A binder at this site has to cover greasy side chains without burying the neighboring charges unpaired. The target is a flavin reductase from Micromonosporaceae, possibly a single domain of it, and its largely helical surface places tryptophan, phenylalanine and leucine close to arginine and glutamate.

The target sequence is: MTEGTEHLPARPSWDCRVCAQPWPCPPARETLGRGHNRMDLAVKMWDYLEEAARDMPQVPAPELFDRFLRWTQ

The starting binder is a nanobody of 124 residues: EVQLLESGGGEVQPGGSLRLSCAASGFTISRDMVSWYRQAPGKQREWVSTILPSGLILYAESVKGRFTISRDNAKNTLYLQMSSLRAEDTAVYYCAKFGAEILVDGDPRLFEYWGQGTLVTVKP

Predicted complex (target, then binder):
């Protein structure tokens, strides 16, 4: 039984619920990449960036862009 | 085809105000993350402010309360209203856009586009 193994973000910190690293952590990135084609992934990660910006207004926007979008390339 | 053209720079006294404009072409300014950056001589380029497609606005701590970012979607133009200017605000100011573009084969690519900058000098 693999309860709690999904690497999902805790809010408002956006740390991974499982590994405590900044989400999307490496396992989350792998799951997201498998679950979406590249266009849908880009759209989905952009939506997450918007949510994260609301929760973390102190984080510079370029850092959010690198964290949420750049890895999708 | 994407172009960003900054204007409105100049010399100003300490405590003064300036309004910078960034005319955008080749994309719709409200659909992307658009930002102001600045670079003082001999220093690294510094993020100043961003407006997201949702309209959410973010500021660097050093300019919060003194600078206001806005956009005019009808004119496809980004603005930076600067007030209470200080010597440390002297820099070349750049506007930038960050967004995804879908290539002909459907492959999304992230692009960063920058203007050529406009000089703001706050006199001693």

However plausible they look, all the structures and binding effects here are computed predictions, and none has been measured. Numbering is sequential along each chain rather than by an antibody scheme.

At the start, the binder's CDR1 loop meets target Trp46 and Phe65, CDR2 lies along the helix bearing target Glu50, and CDR3 reaches target Arg38 and Arg70. Each round mutates the incumbent, the best design so far.

## Round 1: positions 56 and 106

With leucine 56 to isoleucine and glycine 106 to asparagine, the predicted association with the target improves. In CDR2, Ile56 rests against target Ala53 and Arg54, as leucine did. In CDR3, residue 106 only grazes target Met39 before and after. Both mutations restrict backbone freedom, which might help, but the contacts do not reveal the source of the gain. Both are carried forward.

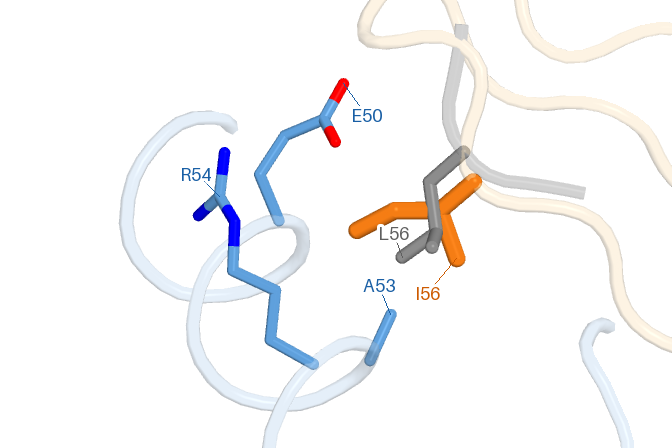
Leucine 56 to isoleucine near target Glu50, Ala53 and Arg54, with the old side chain gray, the new one orange and target residues blue. Dashes in these pictures mark polar contacts in a single prediction; the text follows the consensus of the predictions, so the two can differ.

## Round 2: positions 58 and 99

For the variant with leucine 58 to isoleucine and glycine 99 to arginine, the computed strength of binding shrinks sharply. In the incumbent, CDR2's Leu58 covers target Pro57 and Ala61, while CDR3's Gly99 brushes target Trp46 and Phe65. The variant cannot be placed reliably. A bulky cation may fit poorly beside those rings, but either mutation could be responsible, and neither is kept.

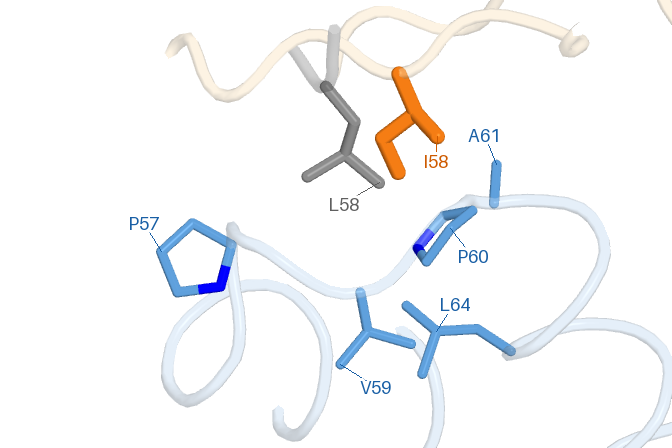
Leucine 58 to isoleucine, with target Pro57, Val59, Pro60, Ala61 and Leu64.

## Round 3: positions 108 and 112

The variant with proline 108 to glutamine and glutamate 112 to glutamine is predicted to bind far less strongly than the incumbent. In CDR3, Pro108 nestles against target Arg38, Met39 and Ala42, with a backbone hydrogen bond to Arg38; glutamine keeps only the Met39 contact. Neutralizing binder Glu112 removes its salt bridge to target Arg70. Contacts in CDR1 and CDR2 also lapse, suggesting a wider disturbance. The incumbent stays.

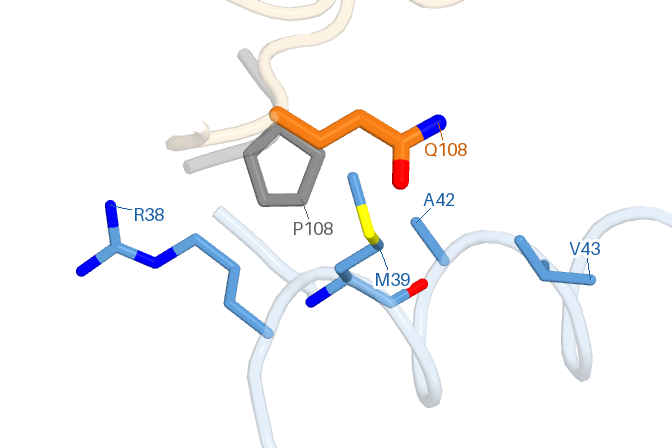
Proline 108 to glutamine, with target Arg38, Met39, Ala42 and Val43.

## Round 4: positions 106 and 110

The prediction for asparagine 106 to glutamine with leucine 110 to isoleucine: strongly affinity-reducing. Binder residue 106 loses its faint touch on target Met39. Ile110, also in CDR3, still meets target Phe65, Leu69 and Gln73 but lacks leucine's backbone hydrogen bond to Gln73, and binder Pro108 leaves target Ala42. These conservative substitutions may together shift the loop. Both are dropped.

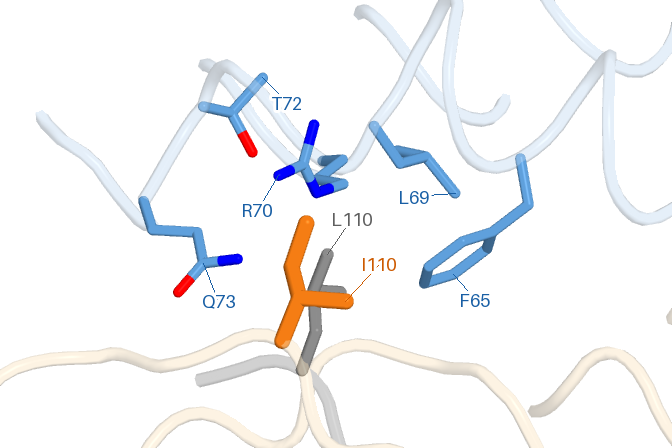
Leucine 110 to isoleucine, beside target Phe65, Leu69 and Gln73.

## Round 5: positions 56 and 108

With isoleucine 56 to arginine and proline 108 to histidine, the modelled association deteriorates. Binder Arg56 keeps the packing on target Ala53 and Arg54 but brings its positive charge near that arginine. Binder His108 hydrogen-bonds to target Thr72, Gln73 and the backbone of Arg38, and its loop neighbors gain contacts too. Charge repulsion or the loss of proline's rigidity may outweigh these additions. The incumbent stands.

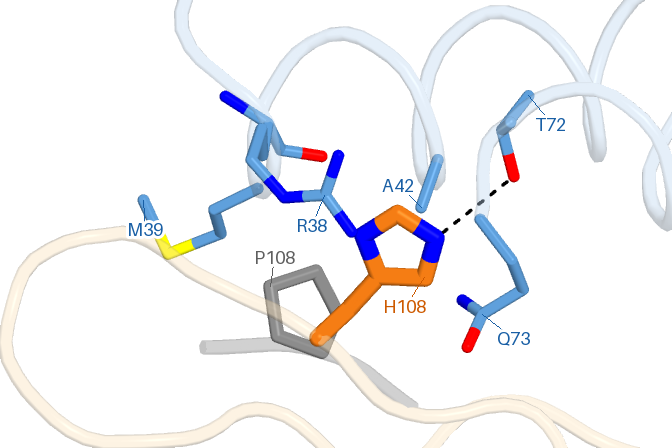
Proline 108 to histidine, among target Arg38, Ala42, Thr72 and Gln73.

## Round 6: positions 107 and 110

For the variant with aspartate 107 to tyrosine and leucine 110 to tyrosine, the expected strength of binding shrinks. CDR3's Asp107 forms a salt bridge with target Arg38, whereas tyrosine merely lies against it. Binder Tyr110 retains leucine's packing partners without the backbone hydrogen bond to target Gln73. The rings apparently do not repay the lost polar interactions, and neither is retained.

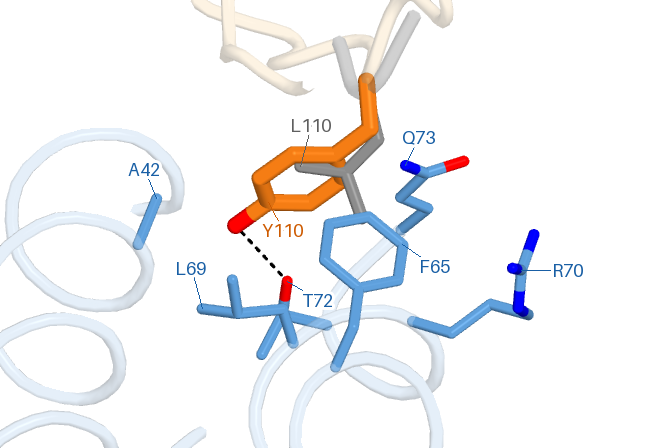
Leucine 110 to tyrosine, near target Ala42, Phe65, Leu69 and Gln73.

## Round 7: positions 107 and 110 again

In the model, the variant with aspartate 107 to lysine and leucine 110 to phenylalanine binds much less strongly than the incumbent. The salt bridge disappears, and binder Lys107 scarcely reaches target Arg38. Binder Phe110 makes the contacts that tyrosine made. The steeper fall than in round 6 is consistent with a penalty for reversing the charge, although that mutation is not isolated. Both are discarded.

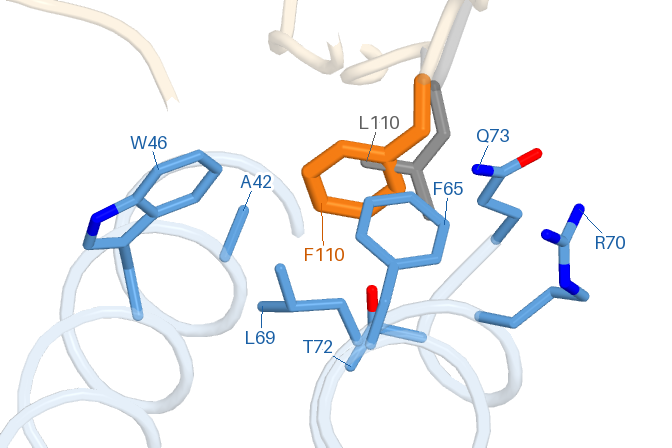
Leucine 110 to phenylalanine, near target Trp46, Phe65, Leu69 and Gln73.

## Round 8: position 53

The prediction for proline 53 to isoleucine: affinity-neutral. Either residue at this CDR2 position leans on target Trp46. Isoleucine, which has the amide hydrogen that proline lacks, adds a backbone hydrogen bond to target Glu50. Greater loop flexibility may offset that bond. The incumbent keeps its proline.

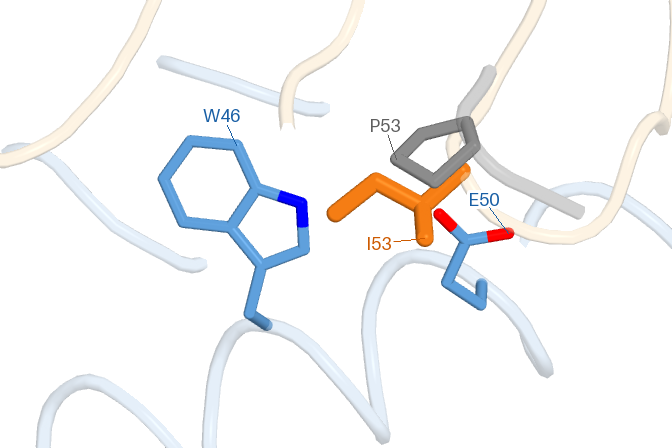
Proline 53 to isoleucine, with target Trp46 and Glu50.

## Round 9: positions 98 and 106

With phenylalanine 98 to leucine and asparagine 106 to glycine, the computed association seems to hold. Leu98 in CDR3 still contacts target Phe65, so an aromatic ring may be dispensable here. Binder Gly106 skims target Met39 as asparagine did, and binder Asp107 gains packing against target Arg38. The incumbent is unchanged.

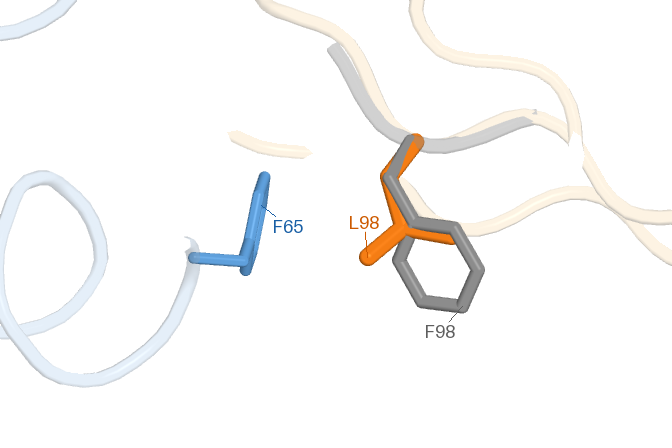
Phenylalanine 98 to leucine, beside target Phe65.

## Round 10: position 100

For the alanine 100 to isoleucine variant, the predicted strength of binding grows. Alanine at this CDR3 position makes no lasting contact, whereas isoleucine reaches target Ala42 and Trp46. Because the mutation comes alone, it earns the credit, probably by burying nonpolar surface that a methyl group cannot reach. This variant becomes the incumbent.

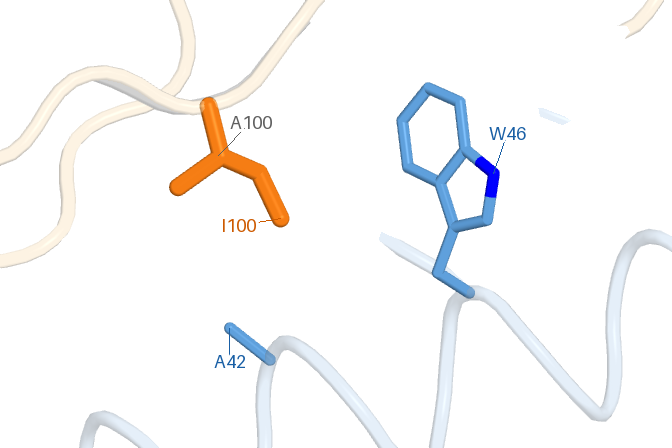
Alanine 100 to isoleucine, with target Ala42 and Trp46.

## Round 11: positions 52 and 107

The variant with leucine 52 to lysine and aspartate 107 to tyrosine is expected to bind far less strongly than the incumbent. CDR2's Leu52 normally sits against target Leu49 and Glu50, while binder Asp107 pairs with target Arg38. No trustworthy arrangement emerges for the variant. Plausibly, it buries a charge in a nonpolar patch while also surrendering a salt bridge. Neither mutation is kept.

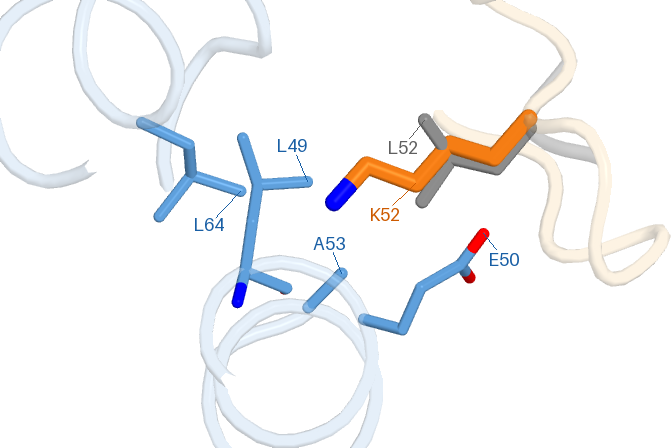
Leucine 52 to lysine, overlaid on the earlier design's pose, with target Leu49, Glu50, Ala53 and Leu64.

## Round 12: positions 108 and 110

The computed effect of proline 108 to isoleucine with leucine 110 to phenylalanine is affinity-reducing. Binder Ile108 preserves the packing on target Arg38 and Ala42, and binder Phe110 adds target Arg70 to leucine's partners. However, the backbone hydrogen bonds to target Arg38 and Gln73 both vanish, suggesting a less well seated loop. The incumbent remains.

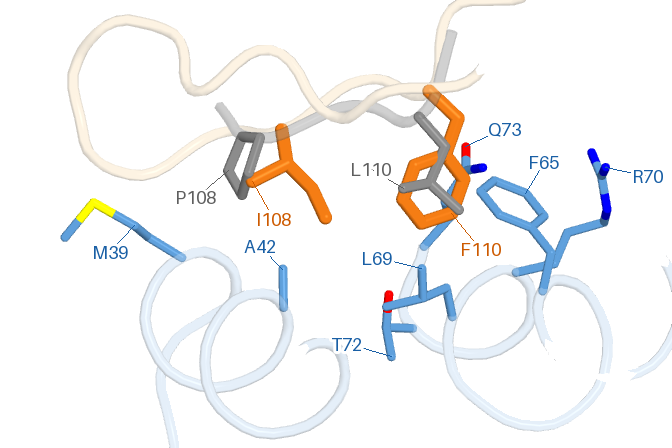
Proline 108 to isoleucine and leucine 110 to phenylalanine, near target Met39, Ala42, Leu69, Arg70 and Gln73.

## Round 13: position 32

With aspartate 32 to isoleucine, the predicted association deteriorates. Neither residue at this CDR1 position touches the target consistently, so the contacts offer no explanation. An effect on the loop's own shape or solvation is possible. Aspartate stays.

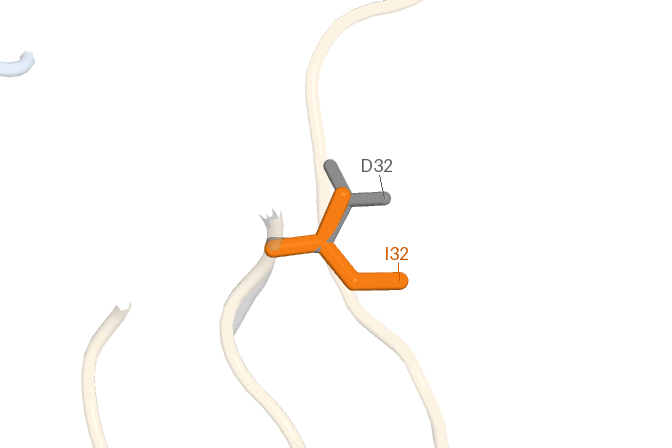
Aspartate 32 to isoleucine, with no target residue close enough to draw.

## Round 14: positions 53 and 110

For the variant with proline 53 to isoleucine and leucine 110 to phenylalanine, the modelled strength of binding persists. Binder Ile53 again hydrogen-bonds to target Glu50, and binder Phe110 reaches target Trp46 while losing the bond to Gln73. Meanwhile, binder Met33 parts from target Trp46 and Leu49, and framework Tyr37 from target Pro62. Gains and losses appear to cancel, and the incumbent is retained.

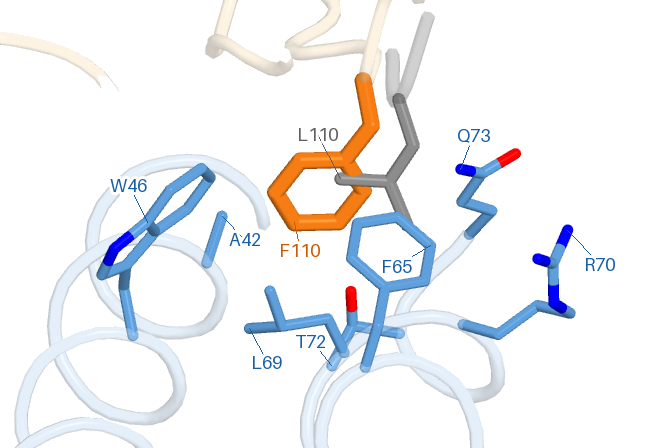
Leucine 110 to phenylalanine, among target Trp46, Phe65, Leu69 and Gln73.

## Round 15: positions 33 and 53

The variant with methionine 33 to alanine and proline 53 to isoleucine is predicted to bind more strongly than the incumbent. In CDR1, Ala33 gives up target Leu49 but keeps Trp46 and Phe65, while binder Ile53 adds its bond to target Glu50. Binder Leu52 now reaches target Phe65, which binder Leu110 releases, and binder Phe98 gains target Trp46 and Leu69.

Trimming the methionine may let its neighbors settle closer. Since Ile53 alone was neutral in an earlier design, the gain probably comes from Ala33 or from the combination. Both are carried forward.

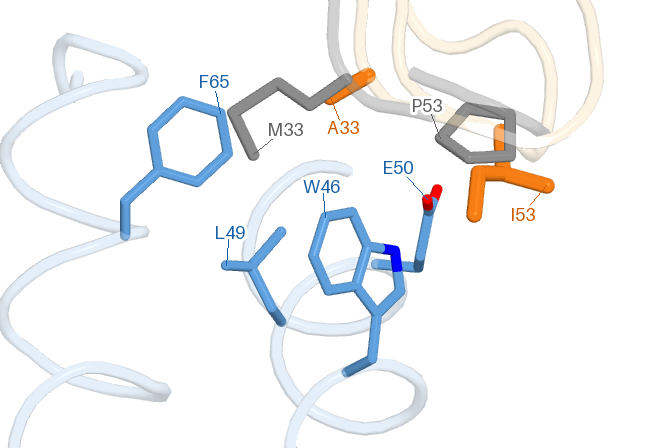
Methionine 33 to alanine and proline 53 to isoleucine, with target Trp46, Leu49, Glu50 and Phe65.

## Round 16: positions 32 and 110

The prediction for aspartate 32 to serine with leucine 110 to phenylalanine: affinity-neutral. Binder Ser32, like aspartate, has no stable target contact. Binder Phe110 keeps target Leu69 and Gln73, this time with the backbone hydrogen bond intact, and adds Ala42 and Trp46. The extra packing brings the pair no evident advantage, so the incumbent stays.

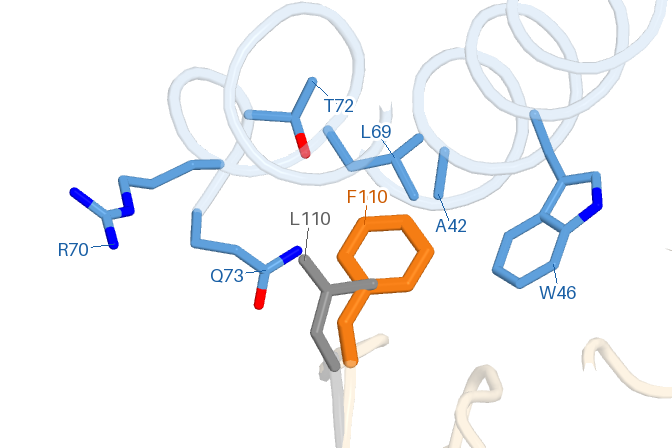
Leucine 110 to phenylalanine, with target Ala42, Trp46, Leu69 and Gln73.

## What this target wants

The best design is the one from round 15, which is predicted to bind far better than the start. It carries methionine 33 to alanine, proline 53 to isoleucine, leucine 56 to isoleucine, alanine 100 to isoleucine and glycine 106 to asparagine.

Its sequence is: EVQLLESGGGEVQPGGSLRLSCAASGFTISRDAVSWYRQAPGKQREWVSTILISGIILYAESVKGRFTISRDNAKNTLYLQMSSLRAEDTAVYYCAKFGIEILVDNDPRLFEYWGQGTLVTVKP

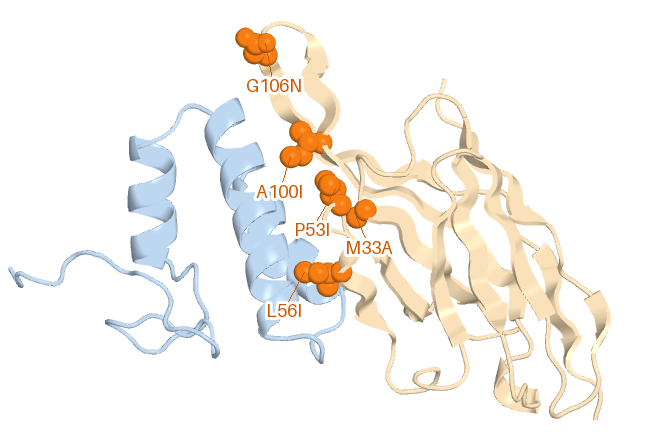
The whole final complex, with the target pale blue, the binder pale orange and side chains that differ from the start as orange spheres.

The predictions favor a closely fitted nonpolar cover over target Ala42, Trp46, Phe65 and Leu69. The binder supplies it through Leu52, Ile53, Phe98, Ile100 and Leu110, together with a small residue at 33. Leucine at 98 and phenylalanine at 110 appear tolerable in some combinations. Alongside, binder Ile56 covers target Ala53 and Arg54, while binder Tyr37, Trp47, Thr50 and Leu58 hold the target's stretch from Pro57 to Pro62.

Around this patch, the predictions favor polar partners: binder Asp107 for target Arg38, binder Glu112 for target Arg70, and hydrogen bonds from binder Ser54 to target Glu50. They also favor keeping proline at binder position 108 and a small polar residue at 32.

Variants with a new positive charge at binder position 52, 56, 99 or 107 all have weaker predicted binding, as do all those that replace Pro108 or remove a salt bridge. Each of these carries two mutations, so they show which patterns to avoid without fixing the cost of any single change.